Designing a nanobody against a spider cyclase

The target is a cyclase from Araneoidea, possibly a single domain of it: MDAPCHFAKGRWTVDQIPLNHLVAPAAVIDITKKAELDRDALVQIEDLQNWEMITGHTLNGTIIMIRSGWGRRWPNRESYTGTADYDPTKLHFPGMSKEAAQWLVDKRQIYGVGIDTLSVDNGVSQDFPTHRILYDKNIFGLENVANMEKLPIYGTTLYVMPMKVGKASGAPTRIMATYPKHLPFYWGK

The starting nanobody, numbered sequentially along the chain like the target, is: QVQLQESGGGLVQAGGSLRLSCAVSGSISSFTSMDWYRQAPGKQRELVASLAHFFKAMYADSVKGRFTITRDNAKNTVYLQMNSLKPEDTAVYYCHAAAYRLGWWVKPEDYWGQGTQVTVSS

Co-folded model of the target and the binder:
Amino acid sequence: MDAPCHFAKGRWTVDQIPLNHLVAPAAVIDITKKAELDRDALVQIEDLQNWEMITGHTLNGTIIMIRSGWGRRWPNRESYTGTADYDPTKLHFPGMSKEAAQWLVDKRQIYGVGIDTLSVDNGVSQDFPTHRILYDKNIFGLENVANMEKLPIYGTTLYVMPMKVGKASGAPTRIMATYPKHLPFYWGK
Amino acid sequence: QVQLQESGGGLVQAGGSLRLSCAVSGSISSFTSMDWYRQAPGKQRELVASLAHFFKAMYADSVKGRFTITRDNAKNTVYLQMNSLKPEDTAVYYCHAAAYRLGWWVKPEDYWGQGTQVTVSS
């Protein structure tokens, strides 16, 4: 977890994030097709609006969870980072556009953004505009999120459980997700 | 239920053109995406072009600038215009659509056509 203060001085530390922001519905924004065609793909405003149209629900009061399909690459560092070396100018992976981040802070009220890549900004980003926009508004970040492929696009409640470290700018985080599954076939015998 | 029917495949010389059609039984406006995939012999099926509802068309790098995906709402049909065809474009081309079932958000239902063969001779 990246706390808002990680890029925005004077913003929330990990221990200052309200509990009602850490237990919230997930809105899963699925860009797996876009990311299959473009390793530098960005969540755009249209992806966010499409989620609201398809589900009939608002993004307000949610944690945005970006599913790029990158989690499948994790066993291979080169595949996951887009490069065989440690040069940050050669990173390639999906993220969220600054325009989408700005739209979220201007037009919605969200609690956090999670992604199944190294960063909420894409790998080619130099100045991390999405980090700055979100964290300036006390919106926390979740990076390297595993098991995104298991989540429905709507109906998940997330329980984000960072280690409570006083005045920390980031923490190791356990994430639990609950969502309705098929009604269990119960033989209420 | 929903059926996808491809047509327009065939044999064409390199540099030629073909237009694939995918006729949809049912309303195409209920889908979250309409896509074209292809599978060459001995290879995995790959996404070629995608037209998501309200999104612009997206293409694989190998076909960008040569292929165009379009939709005709009046005919419930999606097209793939393939220009400047190359021997490496030889494959079975599949129409694909995805839609969420009302009340079930875990995974979209996938609908596949039977495929149409495209063969590009050198």
């Amino acid at each position: 977890m990246d706390a808002p203060c990680h890029f925005a001085k004077g913003r929330w530390t990990v221990d200052q994030i309200p509990l009602n922001h850490l237990v919230a519905p997930a809105a899963v924004i699925d860009i797996t097709k876009k990311a299959e065609l473009d390793r530098d793909a960005l969540v755009q405003i249209e992806d966010l609006q499409n989620w609201e149209m398809i589900t009939g629900h608002t993004l307000n009061g949610t944690i945005i969870m970006i599913r790029s399909g990158w989690g499948r690459r994790w066993p291979n560092r080169e595949s996951y980072t887009g490069t065989a070396d440690y040069d940050p100018t050669k990173l390639h992976f999906p993220g969220m556009s600054k325009e989408a981040a700005q739209w979220l802070v201007d037009k919605r009220q969200i609690y956090g953004v999670g992604i199944d890549t190294l960063s909420v900004d894409n790998g080619v980003s130099q100045d991390f505009p999405t980090h700055r926009i979100l964290y300036d508004k006390n919106i926390f970040g979740l990076e390297n999120v595993a098991n995104m492929e298991k989540l429905p696009i709507y109906g998940t409640t997330l329980y984000v459980m960072p280690m409570k470290v006083g005045k920390a700018s980031g923490a190791p985080t356990r994430i639990m997700a609950t969502y309705p599954k098929h009604l269990p076939f119960y033989w209420g015998k | 239920q929903v059926q996808l029917q491809e047509s327009g495949g065939g044999l064409v010389q390199a540099g030629g053109s073909l237009r694939l059609s995918c006729a949809v039984s049912g309303s195409i406006s209920s889908f979250t995406s309409m896509d074209w995939y292809r599978q060459a012999p001995g290879k995995q099926r790959e996404l070629v072009a995608s037209l998501a509802h309200f999104f612009k068309a997206m293409y694989a790098d190998s076909v960008k600038g040569r292929f165009t995906i379009t939709r005709d709402n009046a005919k419930n049909t999606v097209y793939l215009q393939m220009n400047s065809l190359k021997p490496e474009d030889t494959a079975v081309y599949y129409c694909h659509a995805a839609a969420y079932r009302l009340g079930w958000w875990v995974k979209p239902e996938d609908y596949w056509g039977q495929g149409t063969q495209v063969t590009v001779s050198s």

All the structures and outcomes here come from computation, and none from a laboratory measurement.

We begin with glycine in place of the binder's Ser33, arginine in place of Phe55 and arginine in place of Leu102. The predicted affinity comes out ahead of the starting design's. In CDR2, Phe55 rested against the target's Glu46, whereas Arg55 forms a salt bridge with neighboring Asp47. In CDR1, Gly33 gives up a hydrogen bond to the target's Lys33, and position 102 in CDR3 has no lasting contact either way. A positive charge plausibly suits that acidic patch, though we cannot divide the credit. All three substitutions carry forward.

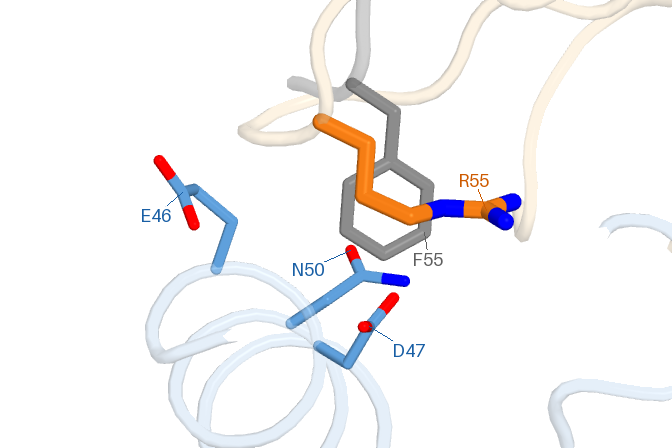
Arginine in place of Phe55 near the target's Glu46, Asp47 and Asn50, with the old side chain gray, the new one orange and target residues blue. Throughout, dashed lines are the polar contacts of just the one model drawn; the text goes by what most predictions agree on, which may be fewer bonds.

Next comes glutamine in place of Asp35, in CDR1. The predicted strength of binding shrinks sharply. Asp35 lies against the target's Lys33 and forms a salt bridge with it, and with glutamine the model cannot place the binder reliably. Glutamine is longer and uncharged, so the lost charge pair is a likely cause. We keep aspartate.

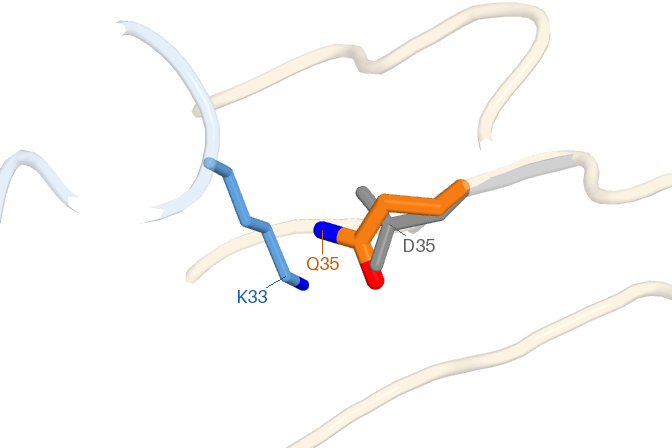
Glutamine in place of Asp35 beside the target's Lys33, laid onto the earlier pose.

Now take leucine in place of Asp35 and tyrosine in place of Phe54. With these, predicted binding is far weaker than for the best design so far, and again no dependable pose emerges. Phe54, in CDR2, had been touching the target's Glu46, Gln49, Asn50 and Met53. The added hydroxyl may matter, but leucine's inability to pair with Lys33 could be explanation enough. Neither substitution stays.

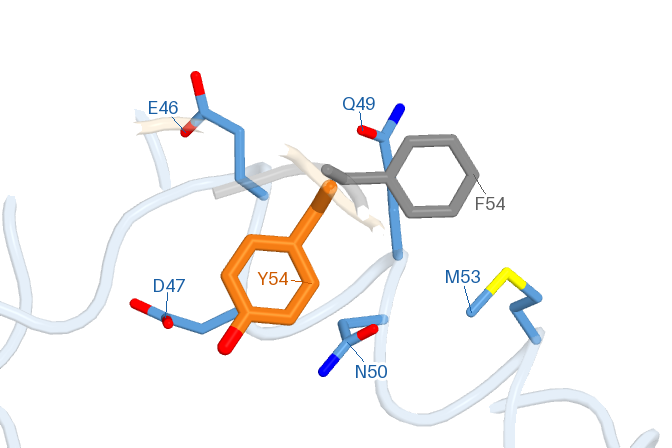
Tyrosine in place of Phe54 near the target's Glu46, Asn50 and Met53, laid onto the earlier pose.

Round four puts glutamine in place of Ser30 and tyrosine in place of Phe31, both in CDR1. The predicted affinity comes out even with the best design so far. Both old residues grazed the target's Ile54. Gln30 loses that touch, while Tyr31 lies against Met53 and Ile54 and makes a hydrogen bond to Asn50 involving backbone. The binder's Thr32 and His53 lose contacts with the same helix, so gains and losses may cancel. We leave both behind.

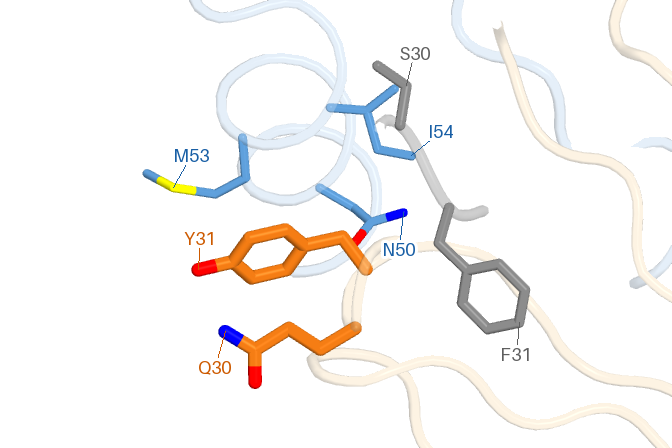
Tyrosine in place of Phe31 and glutamine in place of Ser30 by the target's Asn50, Met53 and Ile54, with the old binder laid onto the new pose.

In CDR3 we try isoleucine in place of Val106. The predicted strength of binding grows. Valine only brushed the target's Leu151, Pro152 and Lys181, while isoleucine settles against Pro152, Tyr179 and Lys181. In CDR2, His53 gains a hydrogen bond to the target's Asn50 and Phe54 loses some contacts. This substitution stands alone, so it earns the credit, probably because the extra carbon reaches a largely nonpolar surface. Ile106 carries forward.

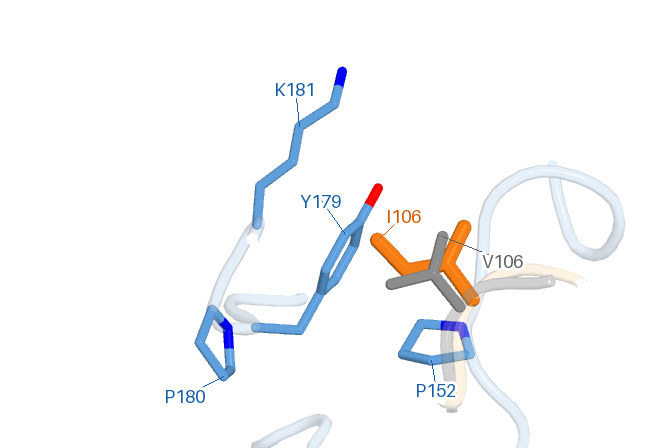
Isoleucine in place of Val106 among the target's Pro152, Tyr179 and Lys181.

On either side of it come valine in place of Trp105 and phenylalanine in place of Lys107. With this pair, predicted binding is stronger than for the best design so far. Trp105 covered the target's Ile54, Thr55, Ile153 and Tyr154, with a backbone hydrogen bond to Ile153, and Lys107 had no stable contact. Now the pose shifts. Val105 sits against Pro152 and Pro180, and Phe107 against Leu151, Pro152 and Tyr179. Ile106 leaves Pro152, and the binder's Arg102 reaches the backbone of the target's Met53. The rearranged loop seems to suit this hydrophobic surface better, and we keep both.

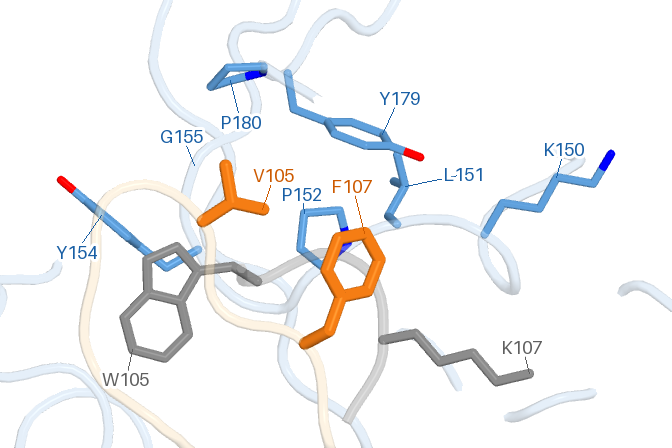
Valine in place of Trp105 and phenylalanine in place of Lys107 near the target's Leu151, Pro152, Tyr179 and Pro180, with the old binder laid onto the new pose.

Staying in CDR3, we put proline in place of Trp104 and arginine in place of Pro108. The predicted affinity comes out ahead of the best design so far. Trp104 leaned on the target's Leu183, and proline merely skims Tyr154 and Gly155. Pro108 had no lasting contact, but arginine forms a salt bridge with the target's Asp30 and a hydrogen bond to its Thr32. Those bonds are the visible gain, although proline may also help shape the loop. Both carry forward.

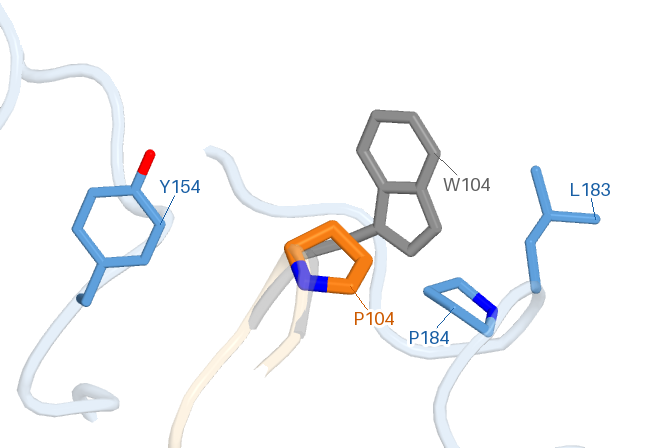
Proline in place of Trp104 near the target's Tyr154 and Leu183.

Round eight is threonine in place of Lys56, in CDR2. The predicted strength of binding persists at about the same level. Neither side chain engages the target, which probably explains the indifference. Lysine stays.

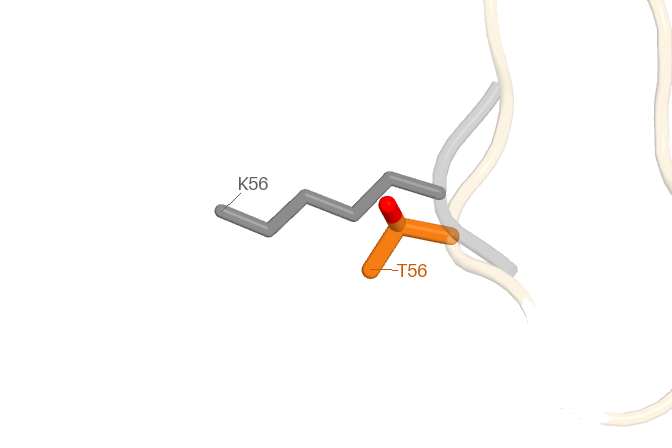
Threonine in place of Lys56, with no target residue close enough to draw.

Consider tryptophan in place of Tyr59, in CDR2, with proline in place of Ile106. With these, predicted binding is far weaker than for the best design so far. Position 59 just grazes the target's Leu37 either way. Since the pose shifted, Ile106 has rested on the target's Thr55, Ile153 and Tyr154, with backbone hydrogen bonds to the latter two. Proline, which has no amide hydrogen to donate, loses the Tyr154 bond and the Thr55 contact, and the binder's Arg102 lets go as well. That points toward proline, without clearing tryptophan. We discard both.

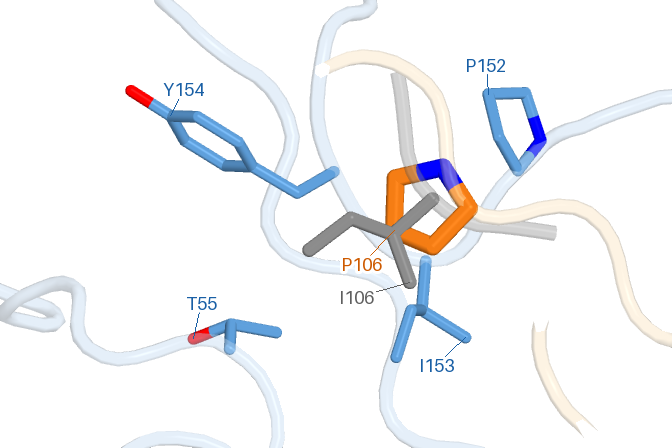
Proline in place of Ile106 beside the target's Thr55, Ile153 and Tyr154.

Then comes methionine in place of the binder's His53, in CDR2. The predicted affinity comes out even with the best design so far. In this pose neither residue holds a contact, and the binder's Thr32 simply takes over from Phe31 against the target's Ile54. Histidine stays.

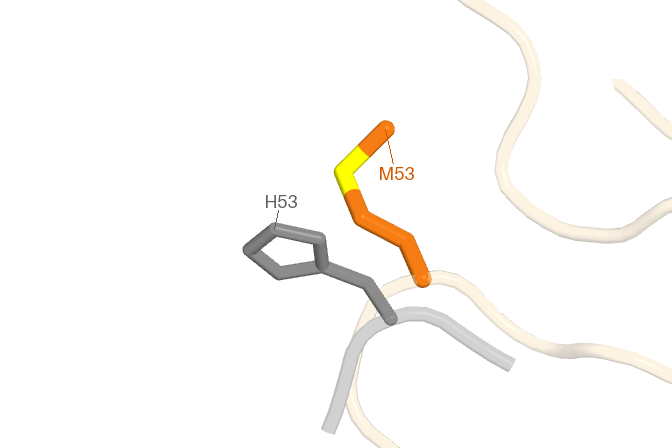
Methionine in place of His53, with no target residue close enough to draw.

Round eleven puts arginine in place of both Ser50 and Tyr59, in CDR2. The predicted strength of binding shrinks greatly, and the model finds no convincing pose. Ser50 lay at the edge of the target's Lys33, and Tyr59 at the edge of Leu37. Long, positive side chains near Lys33 and Lys34 could both crowd and repel them. Neither is kept.

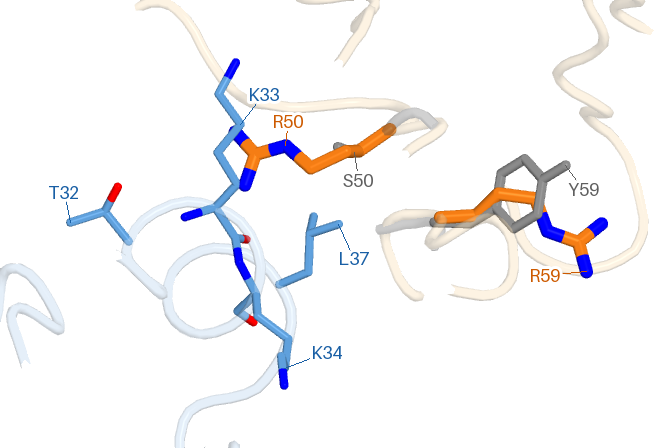
Arginine in place of Ser50 and Tyr59 near the target's Lys33, Lys34 and Leu37, laid onto the earlier pose.

Now we try valine in place of Tyr59 and leucine in place of Phe107. With these, predicted binding is about the same as for the best design so far. Val59 still brushes the target's Leu37. Leu107 keeps Pro152 but loses Leu151 and Tyr179, and the binder's Arg108 drops its hydrogen bond to the target's Thr32. The contacts don't explain why this costs so little, though a smaller hydrophobic residue may suffice at 107. The design is unchanged.

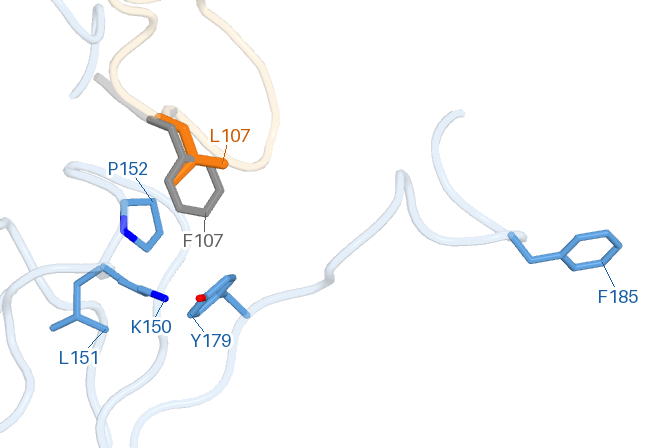
Leucine in place of Phe107 near the target's Leu151, Pro152 and Tyr179.

Next are leucine in place of Phe31 and glutamine in place of Phe54. The predicted affinity comes out even with the best design so far. Phe31 touched the target's Met53 and Ile54, and Phe54 its Asn50 and Met53. Neither replacement holds a contact, although the binder's Thr32 moves onto the target's Ile54. These rings appear dispensable, but we do not adopt the substitutions.

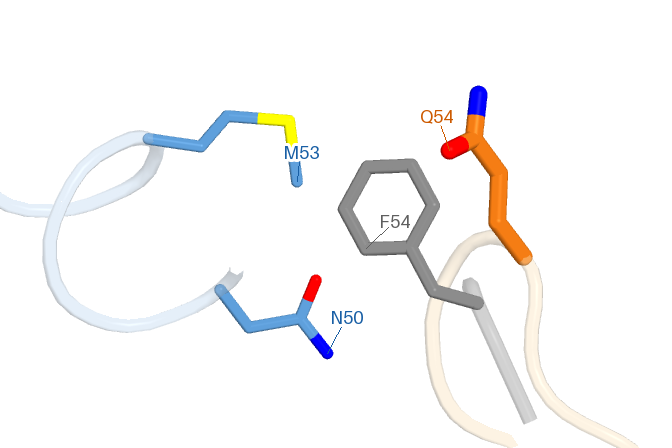
Glutamine in place of Phe54 near the target's Asn50 and Met53.

Round fourteen brings isoleucine in place of Tyr59 and threonine in place of Val105. The predicted strength of binding persists. Position 59 again only skims the target's Leu37. Thr105 stays on Pro152 and trades Pro180 for Tyr179. Threonine has nearly valine's branched shape, which may be what matters here. We retain tyrosine and valine.

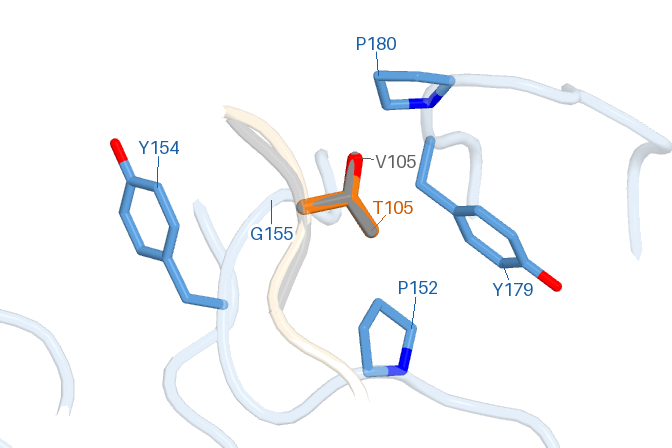
Threonine in place of Val105 beside the target's Pro152, Tyr179 and Pro180.

We turn to arginine in place of Asp35 and glutamine in place of Arg55. With these, predicted binding is far weaker than for the best design so far, with no trustworthy pose. Asp35 paired with the target's Lys33, and Arg55 with Asp47, though it also sat near the like charge of Lys34. Both salt bridges are removed, and position 35 now puts a positive charge by Lys33. That fits the earlier results at 35, but tells us little about Arg55. Both substitutions are dropped.

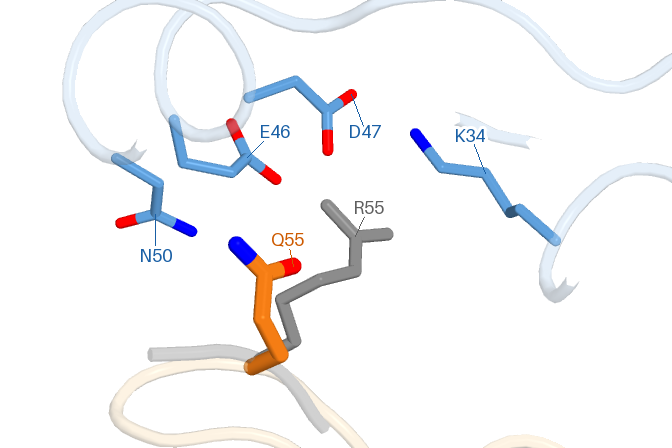
Glutamine in place of Arg55 near the target's Lys34, Glu46 and Asp47, laid onto the earlier pose.

Then we have arginine in place of Ser50 with serine in place of Phe54. The predicted affinity comes out far behind the best design so far, and the binder cannot be placed with confidence. Ser50 bordered the target's Lys33, and Phe54 lay on Asn50 and Met53. Losing that ring was tolerated earlier, while both Arg50 variants fare badly, so suspicion falls on the arginine, although it is never tested alone. We keep neither.

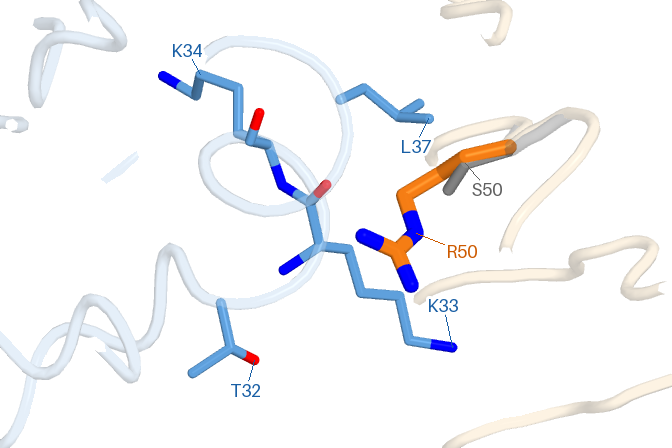
Arginine in place of Ser50 near the target's Thr32, Lys33 and Lys34, laid onto the earlier pose.

Back in CDR1, we put isoleucine in place of Phe31 and threonine in place of Gly33. The predicted strength of binding grows. Ile31 gives up the ring's contacts with the target's Met53 and Ile54, and position 33 has no steady partner before or after. Elsewhere, the binder's Thr32, His53 and Phe54 gain contacts with the target's Ile54, Met53 and Glu46, respectively. Direct contacts don't explain the gain, which may come from how the loops settle. Both carry forward.

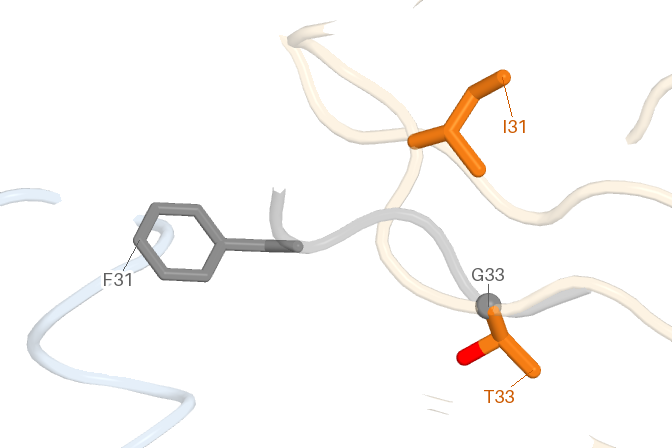
Isoleucine in place of Phe31 and threonine in place of Gly33, with the old binder laid onto the new pose and no target residue close enough to draw.

Round eighteen puts leucine in place of both Arg102 and Ile106. With these, predicted binding is far weaker than for the best design so far. Arg102 hydrogen bonded to the backbone of the target's Met53 and Ile54 and lay against Thr55, and leucine does none of this. Leu106 keeps both backbone bonds but no longer packs against Ile153. The binder's Arg55 regains its salt bridge to Asp47, evidently without making up the difference. Either substitution could be responsible, and both are dropped.

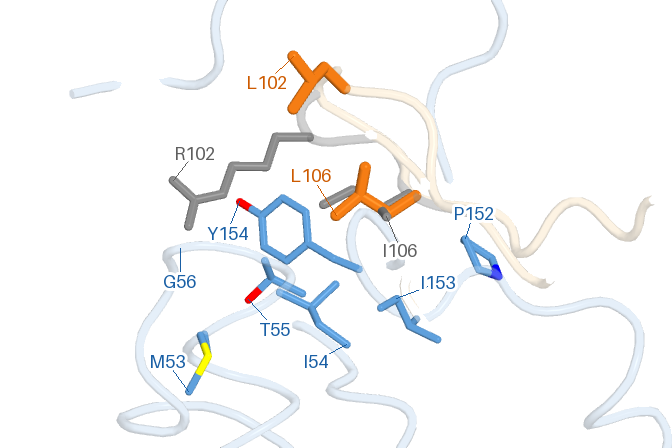
Leucine in place of Arg102 and Ile106 near the target's Met53, Ile54, Thr55, Ile153 and Tyr154.

The best design overall is the one from round seventeen, confidently modelled and predicted to bind far better than the start: QVQLQESGGGLVQAGGSLRLSCAVSGSISSITTMDWYRQAPGKQRELVASLAHFRKAMYADSVKGRFTITRDNAKNTVYLQMNSLKPEDTAVYYCHAAAYRRGPVIFREDYWGQGTQVTVSS

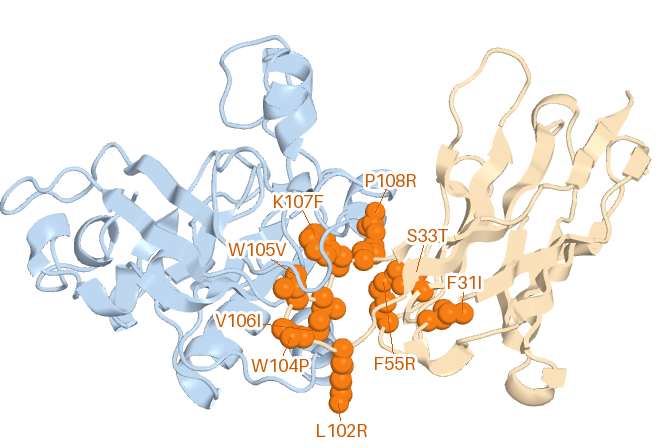
The whole final complex, with the target pale blue, the binder pale orange and side chains that differ from the start as orange spheres.

So what does this target want? The predictions favor aspartate at binder position 35, paired with the target's Lys33. The binder's Tyr37 hydrogen bonds to that lysine, and Leu47 and Met58 pack around it, though those three go untested. In CDR3, the predictions favor a compact, branched residue at 105 and a hydrophobic one at 107, both against the target's Pro152. Between them belongs isoleucine at 106, its backbone bonded to the target's Ile153 and Tyr154. Arginines flank this stretch, with 102 reaching the backbone of the target's Met53 and Ile54, and 108 pairing with its Asp30.

Binder positions 31, 53, 54, 56 and 59 look more forgiving, each accepting some substitution. The predictions argue against removing the negative charge at 35 and, less directly, against arginine at 50, proline at 106 and changes that cost Arg102 its hold on the target's backbone.